# Reshaping a nanobody against a bacterial acetyltransferase

The target, a bacterial acetyltransferase: MDWQYENGRIYSTDENGELMCEATFIRKENGEMDIDHTYVNPVLRGQGVAAQMMEVVAEYFRKEQLKTTATCSYANIWLKRHEKLYPDILSEDTSDQAVACKIDGKH

The starting binder, a nanobody (VHH) of 116 residues: QLQLVESGGGLVQAGGSMRLSCAASGSGFGFTSGWHRQAPGKQRELVAAIASRSTSYDDSVKGRFTISRDNTKNTVYLQMNSLKVEDTAVYYCARLDDDTLDYEYWGQGTQVTVSS

Numbering runs sequentially along each chain, without an antibody scheme. All structures and changes in binding described here are computational predictions, and none has been checked by measurement.

## The site

The site is mostly helical. One stretch of the target runs from the loop residues G46 and G48 through A51 and Q52 to the charged E55, E59 and R62. Another mixes hydrophobic and aromatic side chains (Y74, I77, W78, L85, Y86) with R81, H82 and K84.

At the start, the binder's CDR1 loop meets target G48 and H82, while CDR2 faces target E55, E59 and K84 through Y86. CDR3 lies against target G48, A51 and the helix bearing Y74 and R81. Each step modifies the current lead, meaning the best design so far.

## Step 1: A51N

The binder bearing A51N is predicted to outperform the starting design, and it becomes the current lead. Binder A51, in CDR2, rests only on target L85. Asparagine keeps that contact, reaches target E55, and hydrogen bonds to E55 and Y86. Its amide seems to suit this partly polar spot, even though binder S54 loses its packing and hydrogen bond with target L85.

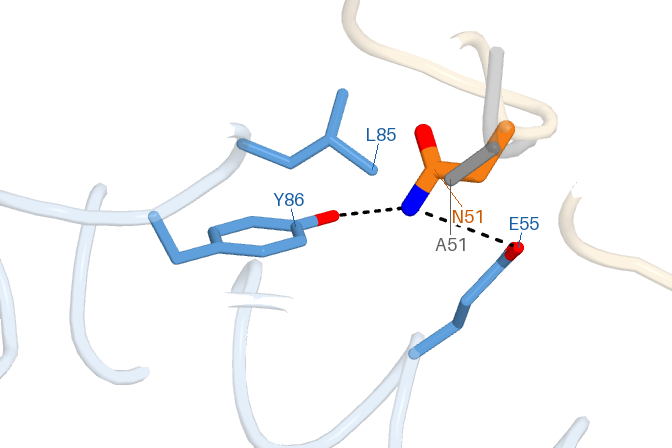
A51N beside target E55, L85 and Y86, with the old side chain in gray, the new in orange and target residues in blue. Throughout, dashed lines are the polar contacts of just the one model drawn; the discussion ignores those that don't recur across predictions.

## Step 2: S52E and D99G

S52E with D99G probably makes a worse binder, by prediction, so the lead stays. In CDR2, S52 hydrogen bonds to target E55 through both backbone and side chain, whereas glutamate only grazes it, plausibly because like charges repel. CDR3 residue D99 has little contact to lose, though glycine could loosen its loop.

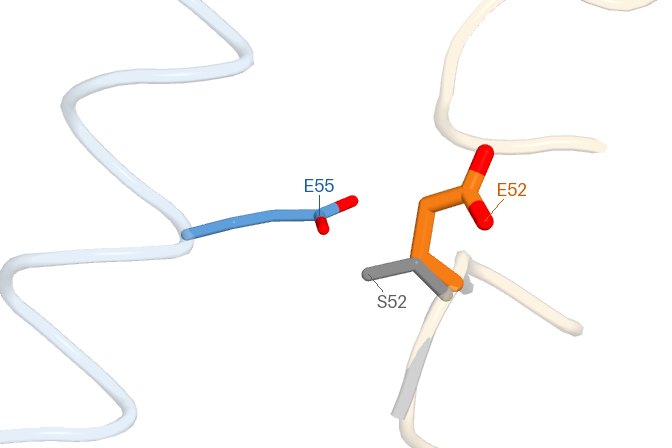
S52E beside target E55.

## Step 3: S56D and D99L

Following S56D and D99L, the binder is expected to bind far less tightly than the lead, and both are dropped. Binder S56 sits against target K84 and L85, while D99 skims target G46 and Y74. The variant cannot be placed reliably, so its contacts are unknown. Burying a carboxylate beside L85 is one possible cost.

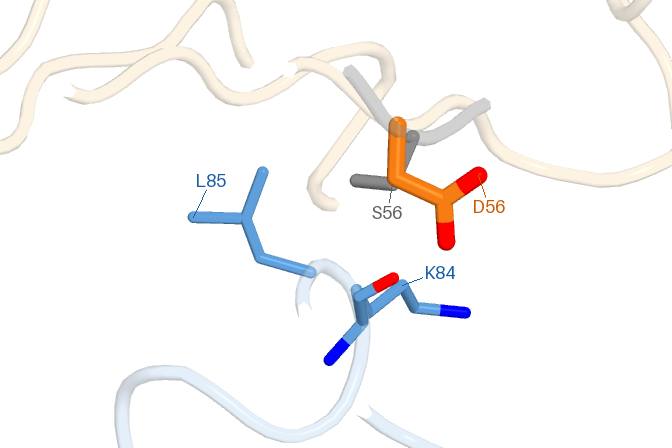
S56D beside target K84 and L85.

## Step 4: N51R and R53H

Together, N51R and R53H greatly destabilize the modelled complex, and neither is kept. They remove the amide bonded to target E55 and Y86 and the arginine lying along target E59. No dependable binding geometry emerges. Arginine might seem a natural partner for E55, but position 51 may lack room for it.

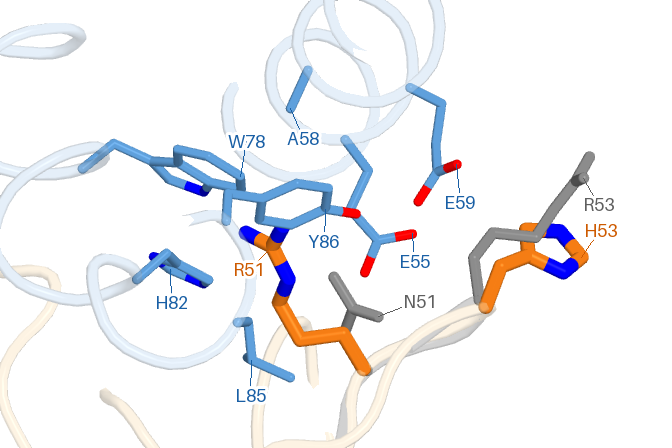
N51R and R53H laid onto the earlier pose, near target E55, E59, L85 and Y86.

## Step 5: A49V and N51K

Compared with the current lead, A49V with N51K is predicted to reduce affinity sharply, and the pair is discarded. Binder A49 and N51 both contact target L85, and both replacements add bulk. Crowding or the missing amide could be responsible, but the variant's placement is too uncertain to tell.

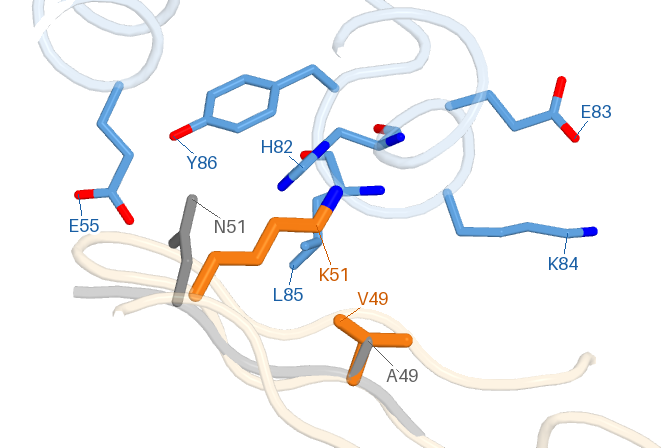
N51K and A49V laid onto the earlier pose, near target E55, H82, L85 and Y86.

## Step 6: N51A and R53L

Against the target, the N51A and R53L form is predicted to perform worse than the lead, which stands. Alanine gives up the hydrogen bonds to target E55 and Y86, and binder F31 loses contact with E55. Leucine still meets target E59 and adds a backbone hydrogen bond to E55, while binder S54 regains its starting contacts. These gains apparently fail to offset undoing step 1, although R53L is not tested alone.

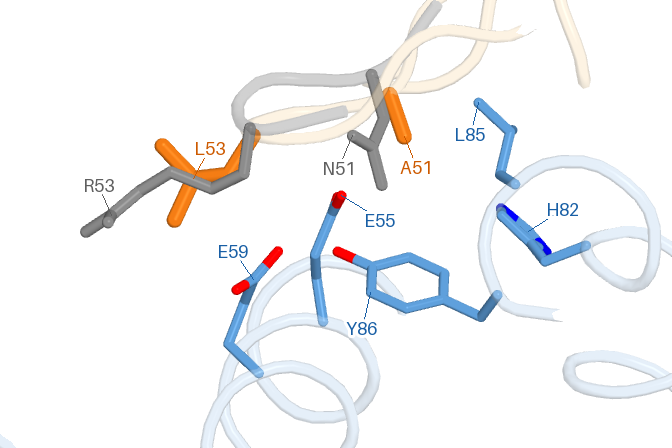
N51A and R53L near target E55, E59, L85 and Y86.

## Step 7: S54Y and S56K

The binder bearing S54Y and S56K is predicted to underperform the lead badly and is set aside. In the lead, S54 hydrogen bonds to target R62, and S56 lies against target K84 and L85. Without a trustworthy model of the variant, we can only suspect that tyrosine is too bulky or that K84 repels the new lysine.

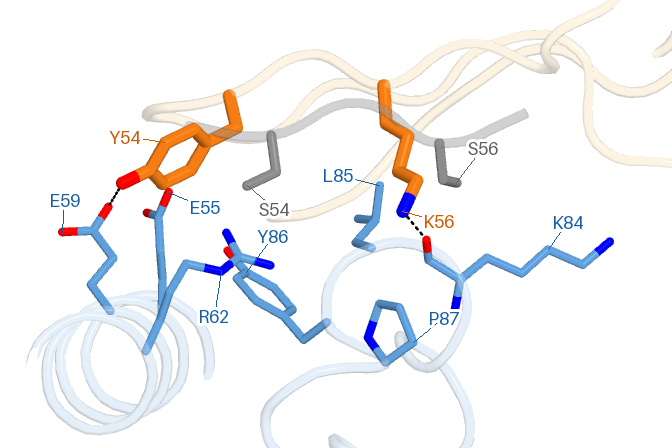
S54Y and S56K near target R62, K84, L85 and Y86.

## Step 8: F31A and L101F

The prediction for F31A with L101F is probably a much worse binder, so neither carries forward. F31, in CDR1, covers target G48, A51, Q52 and E55. L101, in CDR3, nestles against target Y74, I77 and W78, and its backbone hydrogen bonds to R81. The variant finds no convincing position, perhaps because a rigid ring fits poorly where leucine sits.

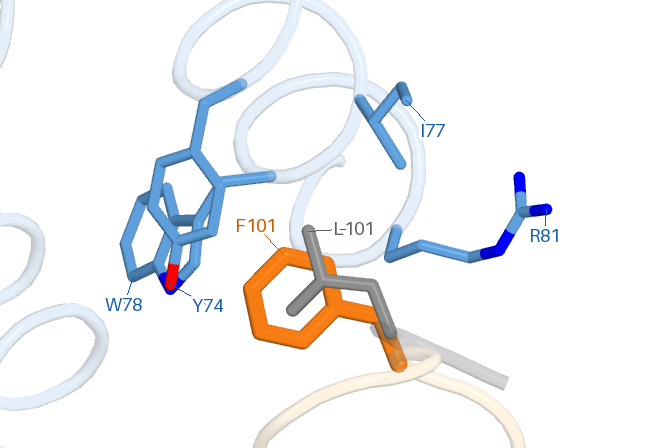
L101F beside target Y74, I77, W78 and R81.

## Step 9: F31N

Following F31N, the binder is expected to bind about as tightly as the lead, which keeps F31. Of the ring's packing partners, asparagine retains only target A51. The broad aromatic contact thus appears dispensable, which casts more suspicion on L101F in step 8.

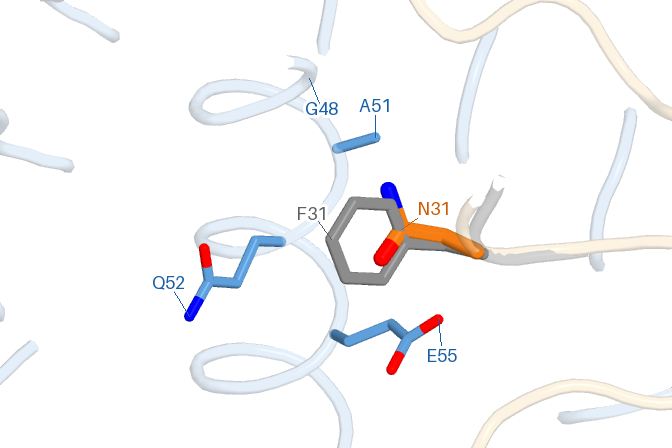
F31N beside target G48, A51, Q52 and E55.

## Step 10: F31T and A49W

The computed outcome of F31T and A49W is a less stable complex, and the lead is retained. Threonine touches target A51 and hydrogen bonds to E55, while tryptophan stays on target L85. Binder S56 gains a hydrogen bond to the target K84 backbone, but binder D102 loses its salt bridge with target R81. The large indole may shift the binder enough to break that pairing.

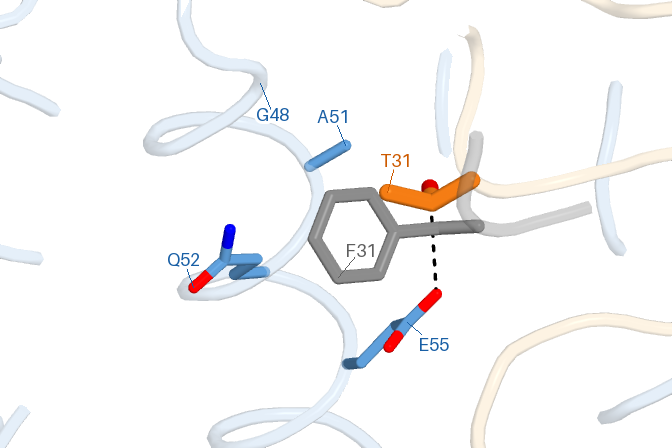
F31T beside target G48, A51, Q52 and E55.

## Step 11: I50W and D102Q

Relative to the lead, I50W with D102Q is predicted to reduce affinity greatly, and both are dropped. I50, in CDR2, only brushes target L85, whereas D102, in CDR3, pairs with target R81. Glutamine lacks the charge for that salt bridge, and tryptophan could distort CDR2. The modelled complex is too uncertain to confirm either idea.

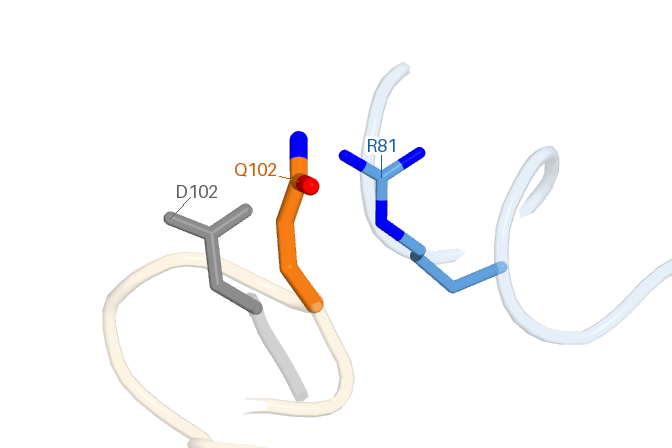
D102Q laid onto the earlier pose, beside target R81.

## Step 12: D98K and D102Q

The D98K and D102Q form performs far worse than the lead in prediction and is not kept. In CDR3, K98 preserves the backbone hydrogen bond to target Y74 but leaves target A51 to lie along G46, Q47 and G48. Q102 holds target R81 by a hydrogen bond in place of the salt bridge. Target E55 also loses its packing with binder F31 and its hydrogen bond with N51. A less acidic CDR3 plausibly suits the surroundings of R81 poorly.

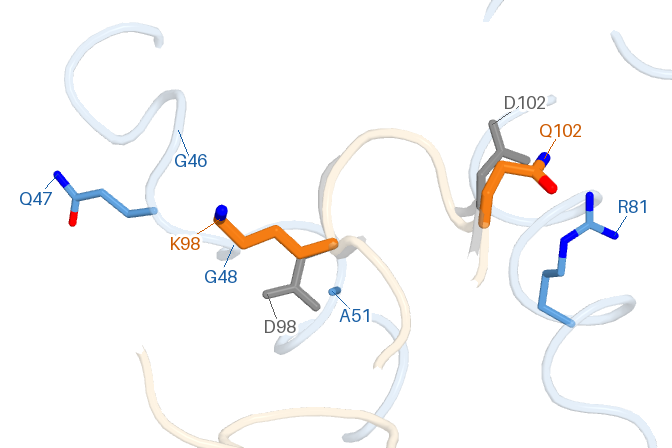
D98K and D102Q near target G46, Q47, G48, A51 and R81.

## Step 13: N51L and L101V

The binder bearing N51L and L101V is predicted to fall far short of the lead, which stays. A leucine side chain cannot hydrogen bond to target E55 or Y86, and valine may be too short to span target Y74, I77 and W78. This reasoning rests on chemistry, since the variant has no reliable placement.

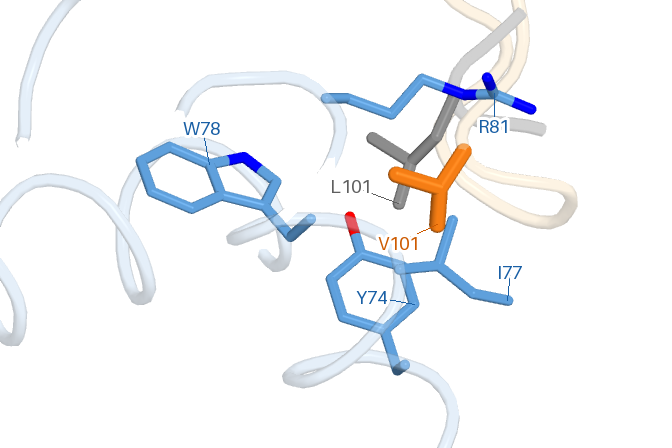
L101V beside target Y74, I77, W78 and R81.

## Step 14: F31S and L101F

As modelled, F31S with L101F is probably a far worse binder, and it is discarded. As in step 8, the ring over target G48 and A51 goes, a ring replaces the leucine beside target W78, and no credible complex results. Since position 31 tolerates asparagine, L101F is the likelier cause, though it is not isolated.

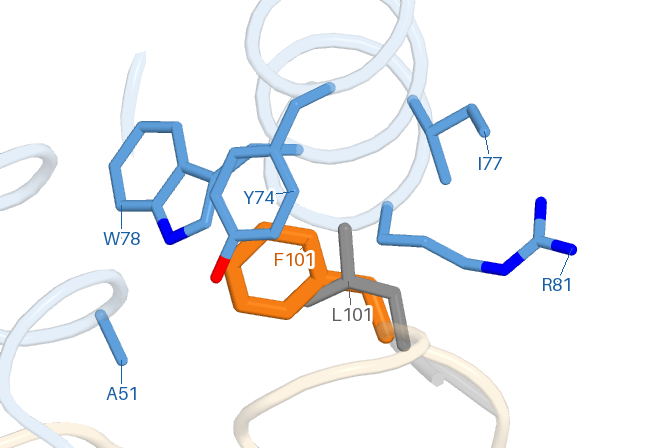
L101F near target A51, Y74, I77, W78 and R81.

## Step 15: F31H and S56A

Following F31H and S56A, the binder is expected to bind more tightly, and both join A51N in the current lead. Histidine keeps a ring against target A51, Q52 and E55 and adds a hydrogen bond to the G48 backbone. Alanine preserves the contacts with target K84 and L85, whose nonpolar portions may favor a methyl group. Either could explain the gain, which comes although binder N51 loses its hydrogen bond to E55.

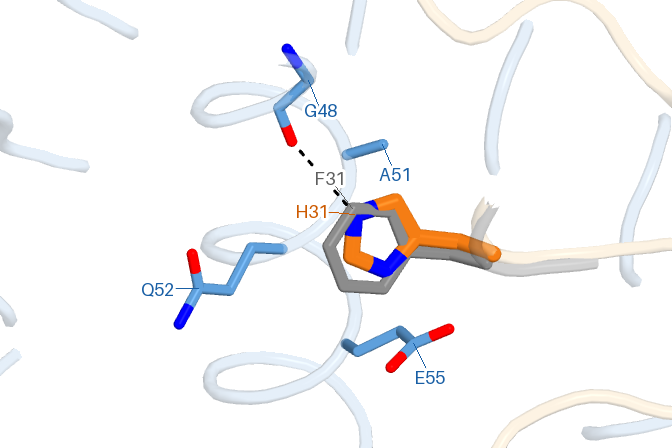
F31H beside target G48, A51, Q52 and E55.

## Step 16: N51P

N51P strongly destabilizes the predicted complex, so asparagine stays. In the lead, N51 leans on target E55 and hydrogen bonds to Y86, but with proline the binder has no well-defined position. Proline removes the side-chain amide and constrains the backbone, so it may disturb all of CDR2.

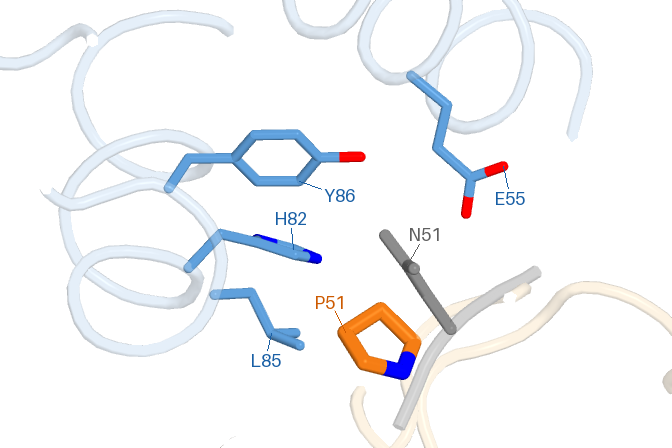
N51P laid onto the earlier pose, near target E55, H82, L85 and Y86.

## Step 17: D97G and Y103W

Compared with the lead, D97G with Y103W is predicted to enhance affinity, and both carry forward. Neither CDR3 position contacts the target consistently, before or after. The only new contact is between binder S54 and target L85, so the contacts leave the result largely unexplained. An indirect effect on loop shape is possible.

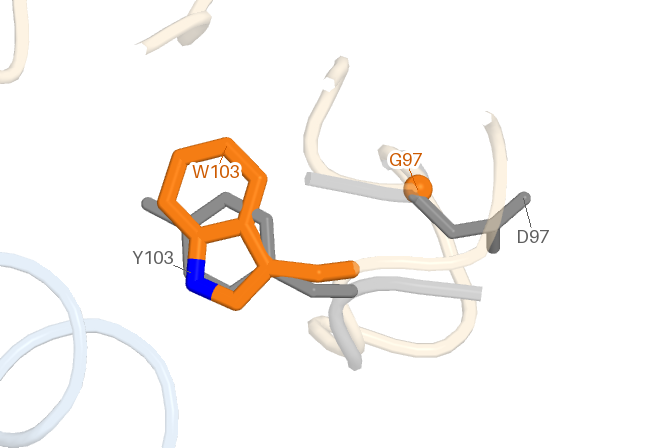
Y103W and D97G, with no target residue close enough to draw.

## Step 18: S54V and Y57P

Against the target, the S54V and Y57P form is predicted to do worse than the current lead and is dropped. Valine loses serine's hydrogen bond to target R62 and its contact with L85, which proline scarcely reaches. Binder A56 leaves target K84 and L85, R53 moves from target E59 to E55, and N51 picks up L85. This pattern suggests an unfavorable rearrangement of CDR2.

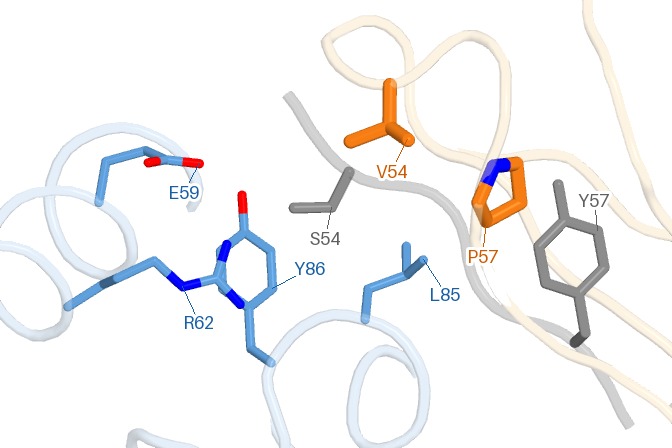
S54V and Y57P near target E59, R62, L85 and Y86.

## Step 19: H31T and D98F

The binder bearing H31T and D98F is predicted to underperform the lead, which is retained. Threonine trades histidine's contacts with target G48, A51 and Q52 for packing and a hydrogen bond at E55. Phenylalanine keeps the backbone bond to target Y74 but, like lysine earlier, leaves A51 for G46 through G48. Binder N51 gains contact with target L85. Uncovering target A51 may be part of the cost.

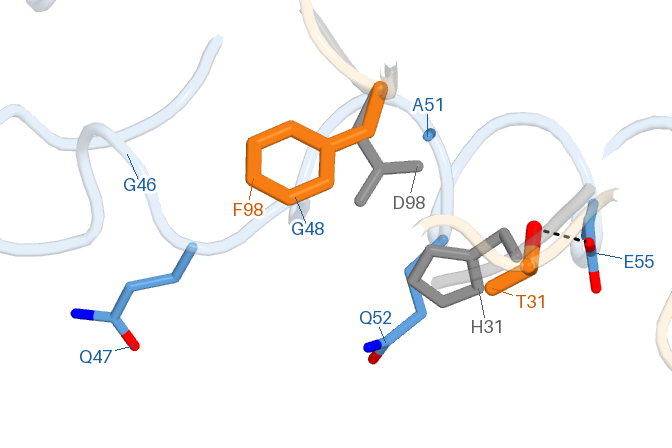
D98F and H31T near target G46, Q47, G48, A51, Q52 and E55.

## The final design: F31H, A51N, S56A, D97G and Y103W

The best design overall is the lead from step 17: QLQLVESGGGLVQAGGSMRLSCAASGSGFGHTSGWHRQAPGKQRELVAAINSRSTAYDDSVKGRFTISRDNTKNTVYLQMNSLKVEDTAVYYCARLGDDTLDWEYWGQGTQVTVSS

It is predicted to bind far better than the starting nanobody, and its interface is modelled with confidence.

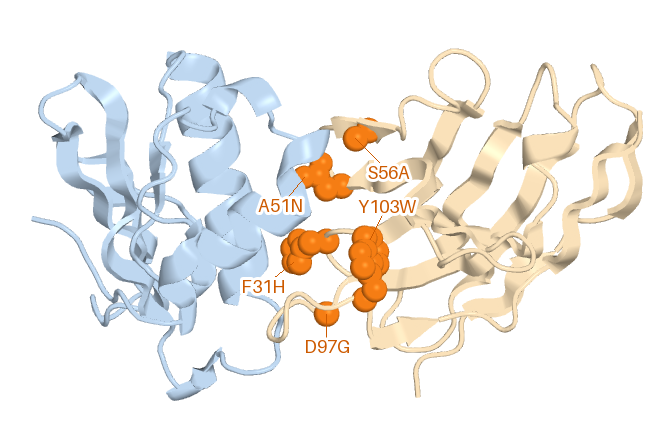
The final complex, with the target in pale blue, the binder in pale orange and side chains that differ from the start as orange spheres.

## What this target wants from a binder

In CDR1, the predictions favor histidine at 31, introduced together with A56, where it reaches the target G48 backbone and covers A51 and Q52. Phenylalanine and asparagine also appear tolerated. Binder T32, never varied, hydrogen bonds to target H82.

In CDR2, they mostly favor compact side chains. Asparagine at 51, between target E55 and Y86, is the only replacement predicted to help when tested alone. Serines at 52 and 54 hydrogen bond to target E55 and R62, alanines at 49 and 56 sit against target L85, and the longer R53 lies along target E59.

In CDR3, they favor leucine at 101 against target Y74, I77 and W78, aspartate at 102 opposite target R81, and aspartate at 98 beside target G48 and A51. G97 and W103 are favored as a pair despite lacking steady contact.

The predictions argue against proline at 51, added bulk or charge at the small CDR2 positions, resizing L101, and removing the acids at 98 and 102. Apart from N51P, these warnings come from paired replacements, so each is less certain for any single position.